# Shaping a minibinder against a Methanoculleus methyltransferase

This site on a methyltransferase from Methanoculleus poses a problem of mixed chemistry. Its strands, helices and loops present nonpolar side chains with charged and polar groups close by, so a binder must cover the oily surface without burying a charge that has no partner. All structures and outcomes here are computed rather than measured, with each effect drawn from a comparison of predicted interfaces.

Target sequence: MLMVTVICFLDNPKVAFREVKRVLLPQGTLVIGFIEREGRIARRYLEERGKHRFLSRARFYSYDEVLGYLRDTGFRELHVESHVGFCVIASQKI

Starting binder: MSVEEFIREMERRAEELEERGERGDVAVLAELFRLIAEIARRADRDEESADELFKEILDIMDLQAKVALRLIERLRRLAAQ

Backbone model:
């Protein structure tokens, strides 16, 4: 299952990941893309604060936080790719 | 096609697909995700262009945020029924 993540707009990503696990088929996949809080894109966002109407509602998580939430909810990462602070984690339901 | 032209096309598709509900929003989010990932890979390979590409990524993500928030609101309304 390819899932374009909306975790930036949720109060608790772990709850969302538990729900995804519940509805996924065995060995189903969850793909998450996000702006890393400490990355270059997030830094550029802070320099341009006020220019974006909807992204201001987003919460930026660190890579370690997102990976931890995935592992805590029963997903195993298969592939991690990060470019300039945009991270994509492909994970699989255990 | 330039990134600016692509953003306008995705905005047009987002408005057109809004009338189709949750399935339309999911389709737009998936396309925007793929584009963001591609531009981020380009920025990693080409430092001279990186600053402009960061600006493009943020503009695309703002559109993604608009569609994502709309999808979330629709799902909340359905859950309340």
């Amino acid at each position: 299952m390819l899932m374009v993540t909306v975790i930036c707009f949720l109060d608790n990503p772990k709850v969302a990941f538990r729900e995804v696990k519940r509805v996924l088929l065995p060995q189903g996949t969850l793909v998450i893309g996000f702006i890393e809080r400490e990355g270059r894109i997030a830094r550029r966002y802070l320099e341009e604060r006020g220019k974006h109407r909807f992204l201001s509602r987003a919460r930026f998580y660190s890579y370690d936080e997102v990976l931890g939430y995935l592992r805590d909810t029963g997903f195993r990462e298969l592939h991690v790719e990060s470019h300039v602070g945009f991270c994509v984690i492909a994970s699989q339901k255990i | 096609m330039s990134v600016e032209e692509f953003i306008r096309e995705m905005e047009r598709r987002a408005e057109e697909l809004e009338e189709r509900g949750e399935r339309g929003d999911v389709a737009v989010l998936a396309e925007l995700f793929r584009l963001i990932a591609e531009i981020a890979r380009r920025a990693d390979r080409d430092e001279e262009s990186a600053d402009e590409l960061f600006k493009e990524i943020l503009d695309i993500m703002d559109l993604q945020a608009k569609v994502a928030l709309r999808l979330i609101e629709r799902l909340r309304r359905l859950a309340a029924q």

The 81-residue binder meets the target mainly through helices 2 and 3. Each design applies a few swaps to the parent sequence, meaning the best binder so far, and the swaps carry forward only if the design ranks higher.

Design 1. With A43L, E47F and A65T, the binder ranks far lower. In the parent sequence, Ala43 touches target Val84, loop residue Glu47 forms a salt bridge with target Arg40, and Ala65 lies against target Phe9 and Phe54. The variant cannot be placed reliably, so crowding at the two alanine sites is only a possible cause.

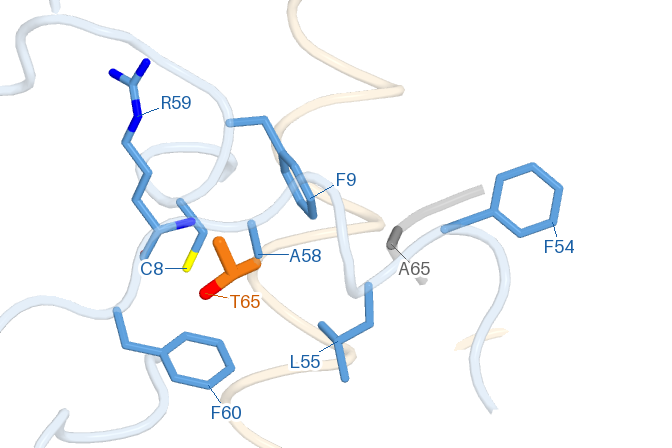
A65T laid onto the parent's pose near target Phe9 and Phe54, with the old side chain gray, the new one orange and target residues blue. Here and below, any dashes link polar atoms that lie close in one sampled model; the discussion ignores those that don't recur across predictions.

Design 2. A40Q, L58Y and K66R are heavily disfavored by the calculation. Binder Ala40 normally rests on target Phe86, Leu58 nestles among target Ile41, Arg44, Tyr45 and His52, and Lys66 meets target Phe54. All three replacements are larger and may not fit, though no dependable structure emerges to show this.

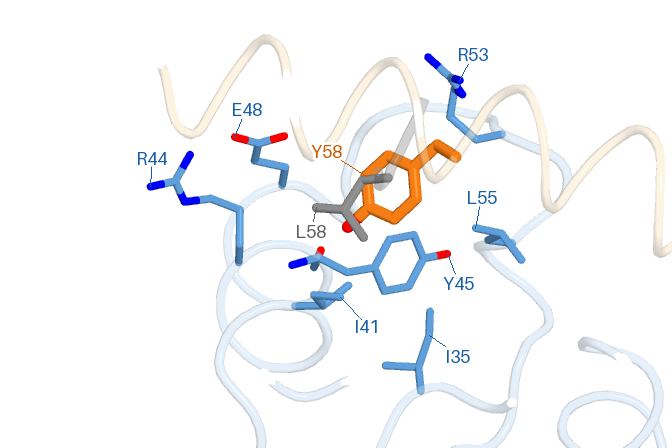
L58Y among target Ile41, Arg44, Tyr45 and Leu55.

Design 3. E47D, A68H and L69F leave the ranking about level, and the parent sequence stays. Binder Asp47 preserves the salt bridge to target Arg40, while Phe69 inherits leucine's contacts with target Phe9, Phe54 and Arg57. Binder His68 keeps target Val6 but loses Phe9. Largely conserved contacts fit the unchanged result.

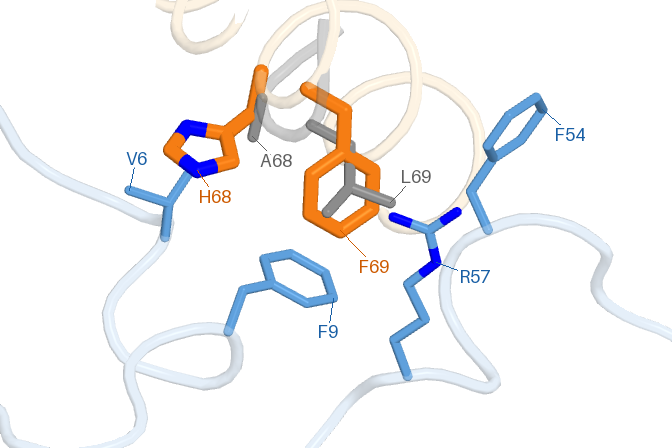
L69F and A68H beside target Val6, Phe9, Phe54 and Arg57.

Design 4. After F33Y and F54K, the modelled interaction gets weaker. Binder Phe33, on helix 2, ordinarily covers target strand residues Val4, Val31, Gly33, Phe86 and Val88, and binder Phe54, on helix 3, touches target Arg40, Ile41, Arg44 and Val84. The new arrangement is uncertain, but burying a hydroxyl or bringing lysine near two arginines could each be costly.

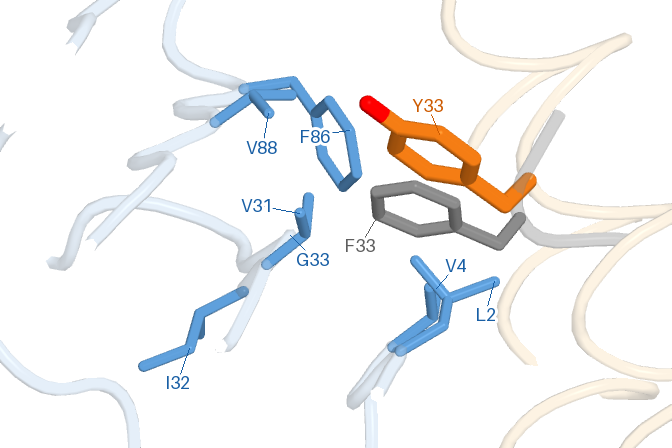
F33Y near target Val4, Val31, Gly33 and Phe86.

Design 5. The combination I36E, E47K and L58F is expected to be a weaker binder. It puts a charge where binder Ile36 touched target Phe86, reverses the charge facing target Arg40, and enlarges binder Leu58. Any of these might hurt, and without a trustworthy pose they cannot be told apart.

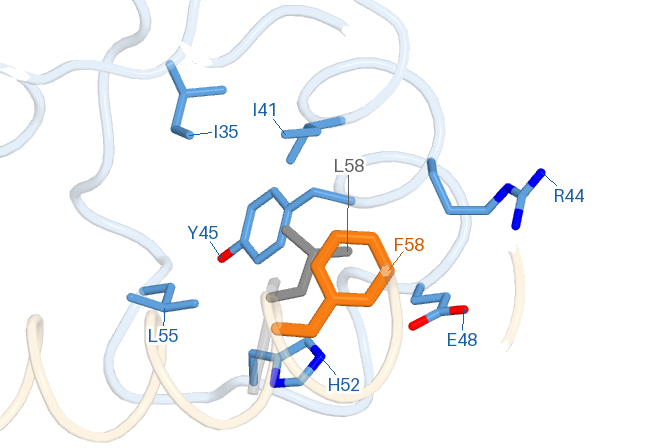
L58F among target Ile41, Arg44, Tyr45 and His52.

Design 6. R34V with I36H ranks far below the parent sequence. Binder Arg34 has no lasting target contact, whereas Ile36 offers a nonpolar surface to target Phe86. Histidine may suit that surface less well, and valine may destabilize helix 2, but the variant's position is too uncertain to confirm either idea.

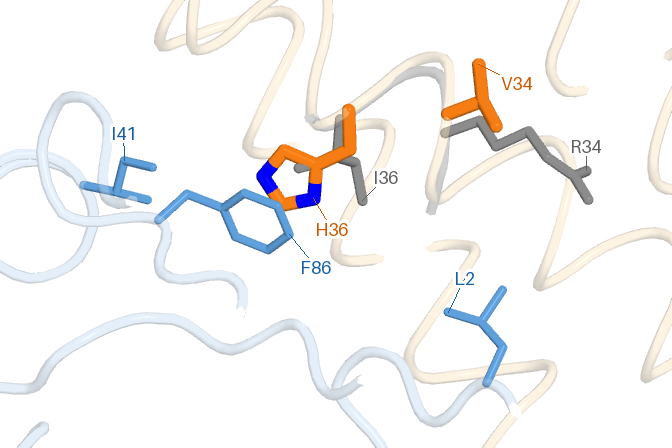
I36H and R34V with target Leu2, Ile41 and Phe86.

Design 7. A37L, F54I and Q64Y make the modelled interaction much stronger, and all three enter the parent sequence. Binder Ala37 only grazed target Phe86, but leucine reaches both Phe86 and Val88. Binder Gln64 scarcely met target Val4, whereas tyrosine lies against target Val6 and Phe9 and hydrogen bonds to the Val6 backbone. Binder Ile54 retains the neighbors of the phenylalanine it replaces. Elsewhere, binder Asp51 moves its salt bridge from target Arg44 to Arg40, and binder Asp59 gains a hydrogen bond to target His52. Filling unused nonpolar space plausibly helps, though the swaps share the credit.

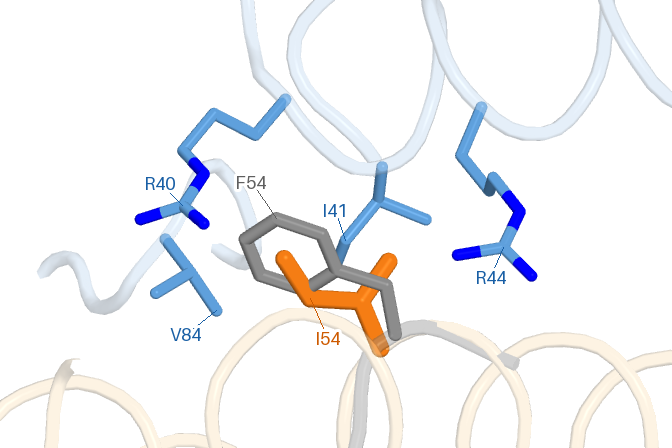
F54I beside target Arg40, Ile41, Arg44 and Val84.

Design 8. A40Q and L58Y, applied to the new parent sequence, rank far lower. As in design 2, no reliable complex results, this time with binder Lys66 untouched. The pair is therefore enough to do harm, perhaps by crowding target Phe86 or the pocket beside target Tyr45.

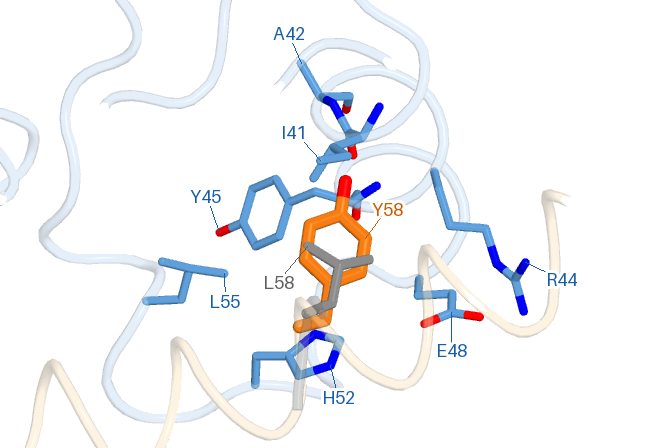
L58Y laid onto the parent's pose near target Ile41, Arg44, Tyr45 and His52.

Design 9. For F33L with A40D, the expectation is a much weaker binder. Leucine removes the broad ring that binder Phe33 spreads over the target strands, and aspartate puts a charge where Ala40 met target Phe86. Both could spoil nonpolar packing, although the new contacts cannot be established.

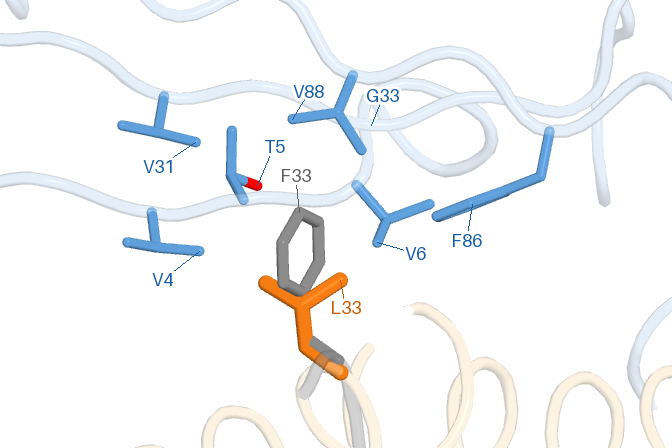
F33L laid onto the parent's pose over target Val4, Val6, Gly33 and Val88.

Design 10. A40M, E47L and A50F are disfavored by the calculation. Binder Met40 extends beyond target Phe86 to Ile41, His83 and Val84, and Phe50 covers target Arg40, Ile41 and Val84, where alanine hardly reached. However, binder Leu47 gives up the salt bridge to target Arg40, Leu37 loses target Phe86, and Asp51 loses its backbone hydrogen bond to target Arg44. The added bulk seems to displace useful contacts.

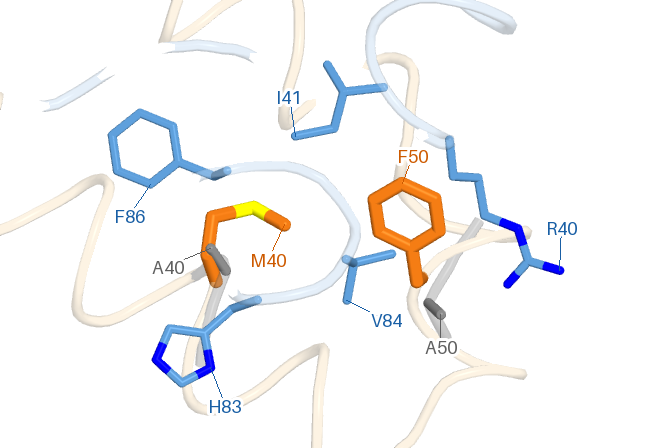
A40M and A50F near target Arg40, Ile41, Val84 and Phe86.

Design 11. With F33H, R45E and M61L, the modelled interaction weakens. Binder Phe33 spanned target Val4, Val6, Val31, Ile32, Gly33 and Val88, but the smaller, more polar histidine keeps only Gly33. Binder Leu61 holds target Ile35 and Leu55 while losing Phe9, and binder position 45 stays out of contact. Uncovering the strands is a likely contributor.

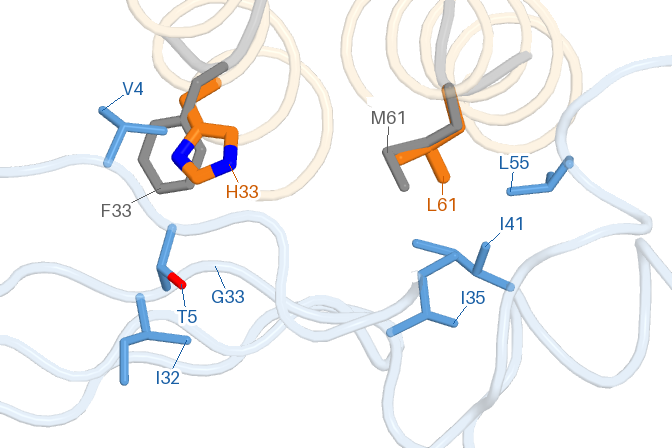
F33H and M61L with target Val4, Gly33, Ile35 and Leu55.

Design 12. A40E and I57R send the design far down the ranking. Binder Ala40 and Ile57 previously touched target Phe86 and Ile41, respectively. No credible pose is found, but neither nonpolar partner could be expected to repay a charged side chain for the water it sheds.

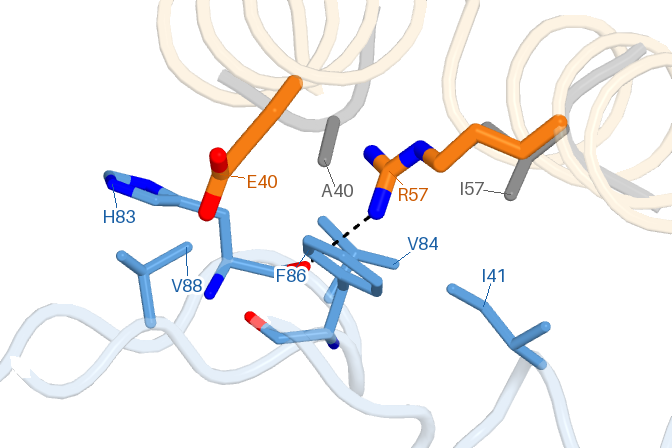
A40E and I57R near target Ile41, Val84 and Phe86.

Design 13. L37A plus D51S is expected to be a much weaker binder. Returning binder position 37 to alanine removes its contacts with target Phe86 and Val88. Binder Ser51 merely brushes target Arg44, where aspartate made a backbone hydrogen bond and also paired with target Arg40. The binder shifts, and its Leu58 and Asp59 both lose target His52. This supports a role for binder Leu37, Asp51 or both.

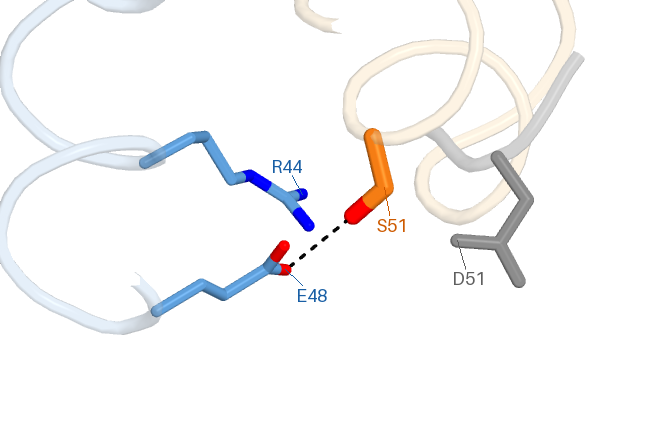
D51S near target Arg44 and Glu48, with the old binder laid onto the new pose.

Design 14. A50E, M61L and L69E make little difference to the ranking and are not retained. Binder Glu50 gains a salt bridge to target Arg40 as binder Glu47 loses its own. Binder Glu69 trades packing against target Phe54 and Arg57 for a salt bridge to that arginine, while Leu61 again misses target Phe9. Gains and losses may cancel.

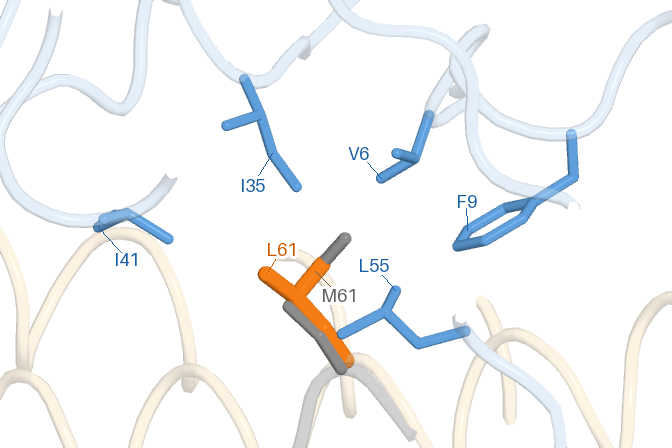
M61L among target Phe9, Ile35 and Leu55.

Design 15. A40L and L58M are strongly disfavored by the calculation. Binder Leu40 adds target Val84 to Phe86, but binder Ala43 loses that valine. Binder Met58 exchanges target Ile41 for Leu55, and binder Ile57 also parts from Ile41. Since both swaps are nonpolar, shape appears to matter as well as hydrophobicity.

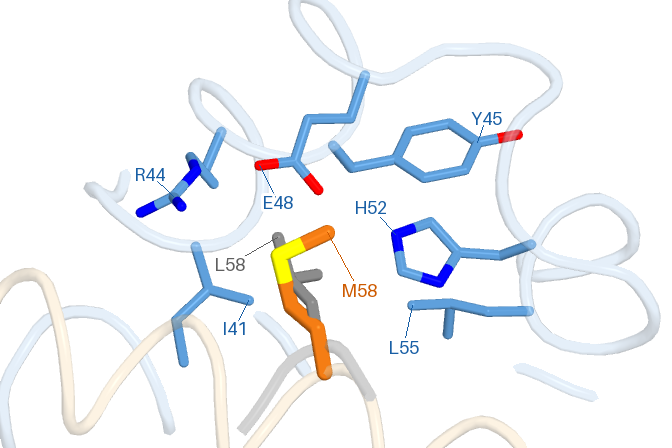
L58M among target Ile41, Tyr45, His52 and Leu55.

Design 16. E47G, K55R and A65G rank higher and join the parent sequence. Binder Gly47 replaces the salt bridge to target Arg40 with a backbone hydrogen bond. Binder Lys55 sat near the like charge of target Lys51, whereas arginine pairs with target Glu48, although it lies close to target Arg44. Binder Gly65 retains only a light touch on target Phe9 and Phe54. The new charge pair or a more accommodating loop may help, but neither is tested alone.

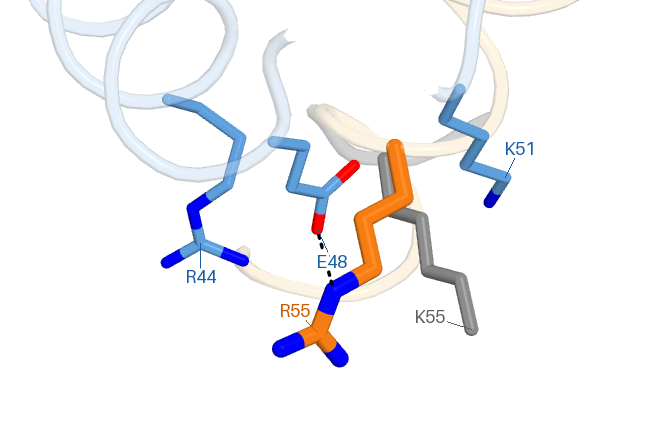
K55R with target Arg44, Glu48 and Lys51.

Design 17. Following F33N and I72E, the modelled interaction gets far weaker. Small, polar Asn33 on the binder only skims target Val4, Gly33 and Phe86, in place of phenylalanine's broad coverage. Binder Glu72 loses isoleucine's faint contact with target Phe9 and Leu10, and binder Arg55 separates from target Glu48. The exposed strands echo design 11 and offer a plausible explanation.

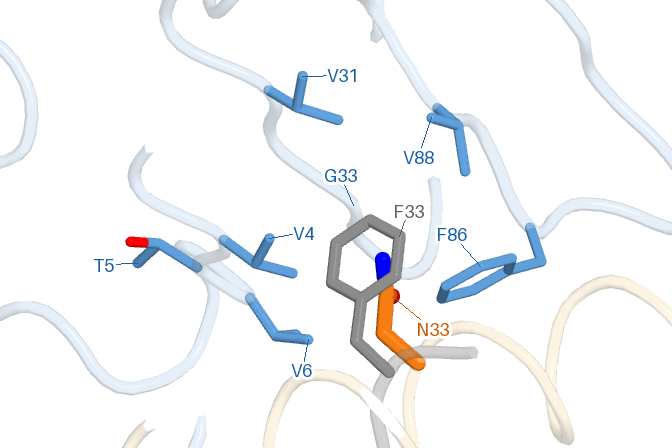
F33N over target Val4, Val6, Gly33 and Phe86.

Design 18. E11R and A50E are favored by the calculation, and both are carried forward. Where alanine hardly reached target Arg40, binder Glu50 forms a salt bridge and also touches target Val84, though binder Gly47 loses its hydrogen bond. Binder Phe33 and Met61 gain target Phe86, and Tyr64 gains a hydrogen bond to target Thr5. Binder position 11, on helix 1, has no steady contact before or after. An indirect effect from it remains possible, especially as design 14 included A50E without improving.

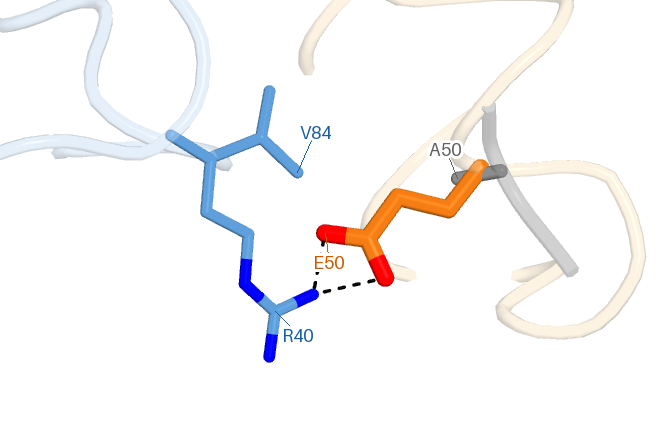
A50E beside target Arg40 and Val84.

Design 19. L58W, M61L and K66Y rank far lower. Binder Trp58 reaches target Glu48 but loses Ile41, Leu61 gives up methionine's contacts with target Val6 and Phe86, and Tyr66 simply keeps target Phe54. Hydrogen bonds from binder Asp44 to the target Val84 backbone and from binder Asp59 to target His52 also vanish, suggesting that the large indole disturbs the fit.

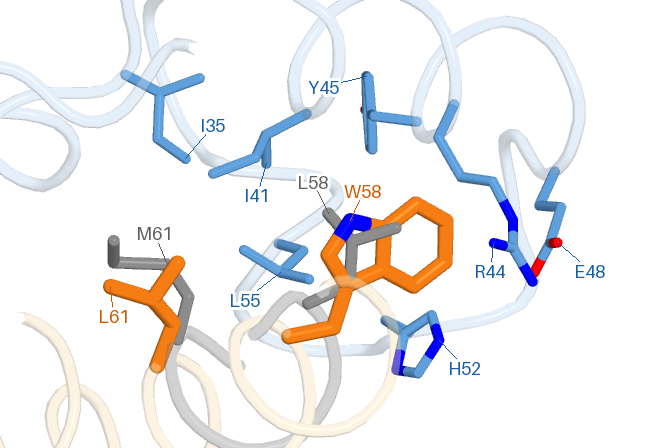
L58W and M61L near target Ile35, Ile41, Glu48 and His52.

The best overall is design 18, which ranks far above the start and has a confidently predicted interface. It carries E11R, A37L, E47G, A50E, F54I, K55R, Q64Y and A65G.

Final binder: MSVEEFIREMRRRAEELEERGERGDVAVLAELFRLILEIARRADRDGESEDELIREILDIMDLYGKVALRLIERLRRLAAQ

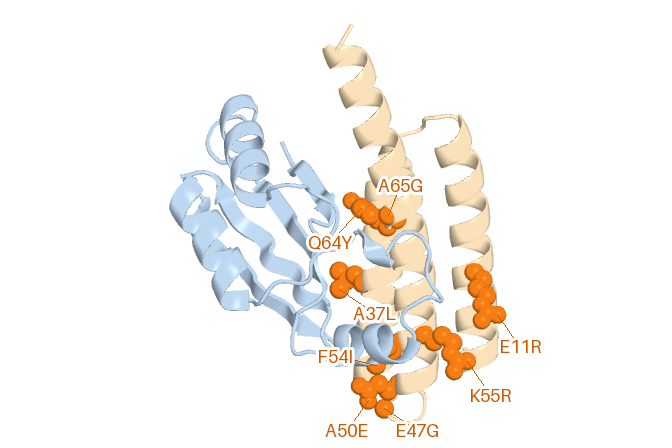
The final complex, with the target pale blue, the binder pale orange and side chains that differ from the start as orange spheres.

Because every design combines swaps, the preferences of single positions are inferences. On binder helix 2, the predictions favor phenylalanine at 33 and leucine at 37 to cover the target strands, with isoleucine at 36 and a small alanine at 40 beside target Phe86. On helix 3, they favor aliphatic Ile54, Ile57 and Leu58 around target Ile41, flexible Met61 reaching across the site, and Tyr64 supplying both a ring and hydrogen bonds.

Around this core, the favored binder pairs Glu50 with target Arg40, Arg41 with target Glu81 and Arg76 with target Asp11. Its Asp44 and Asp59 hydrogen bond to target His83 and His52, and its Asp62 to the backbone of target Arg53 through Leu55. The predictions disfavor every design that replaces binder Phe33 or Leu58, enlarges Ala40, or puts a charge at 36, 54 or 57. What they favor is a closely fitted nonpolar center with complementary charges at its rim.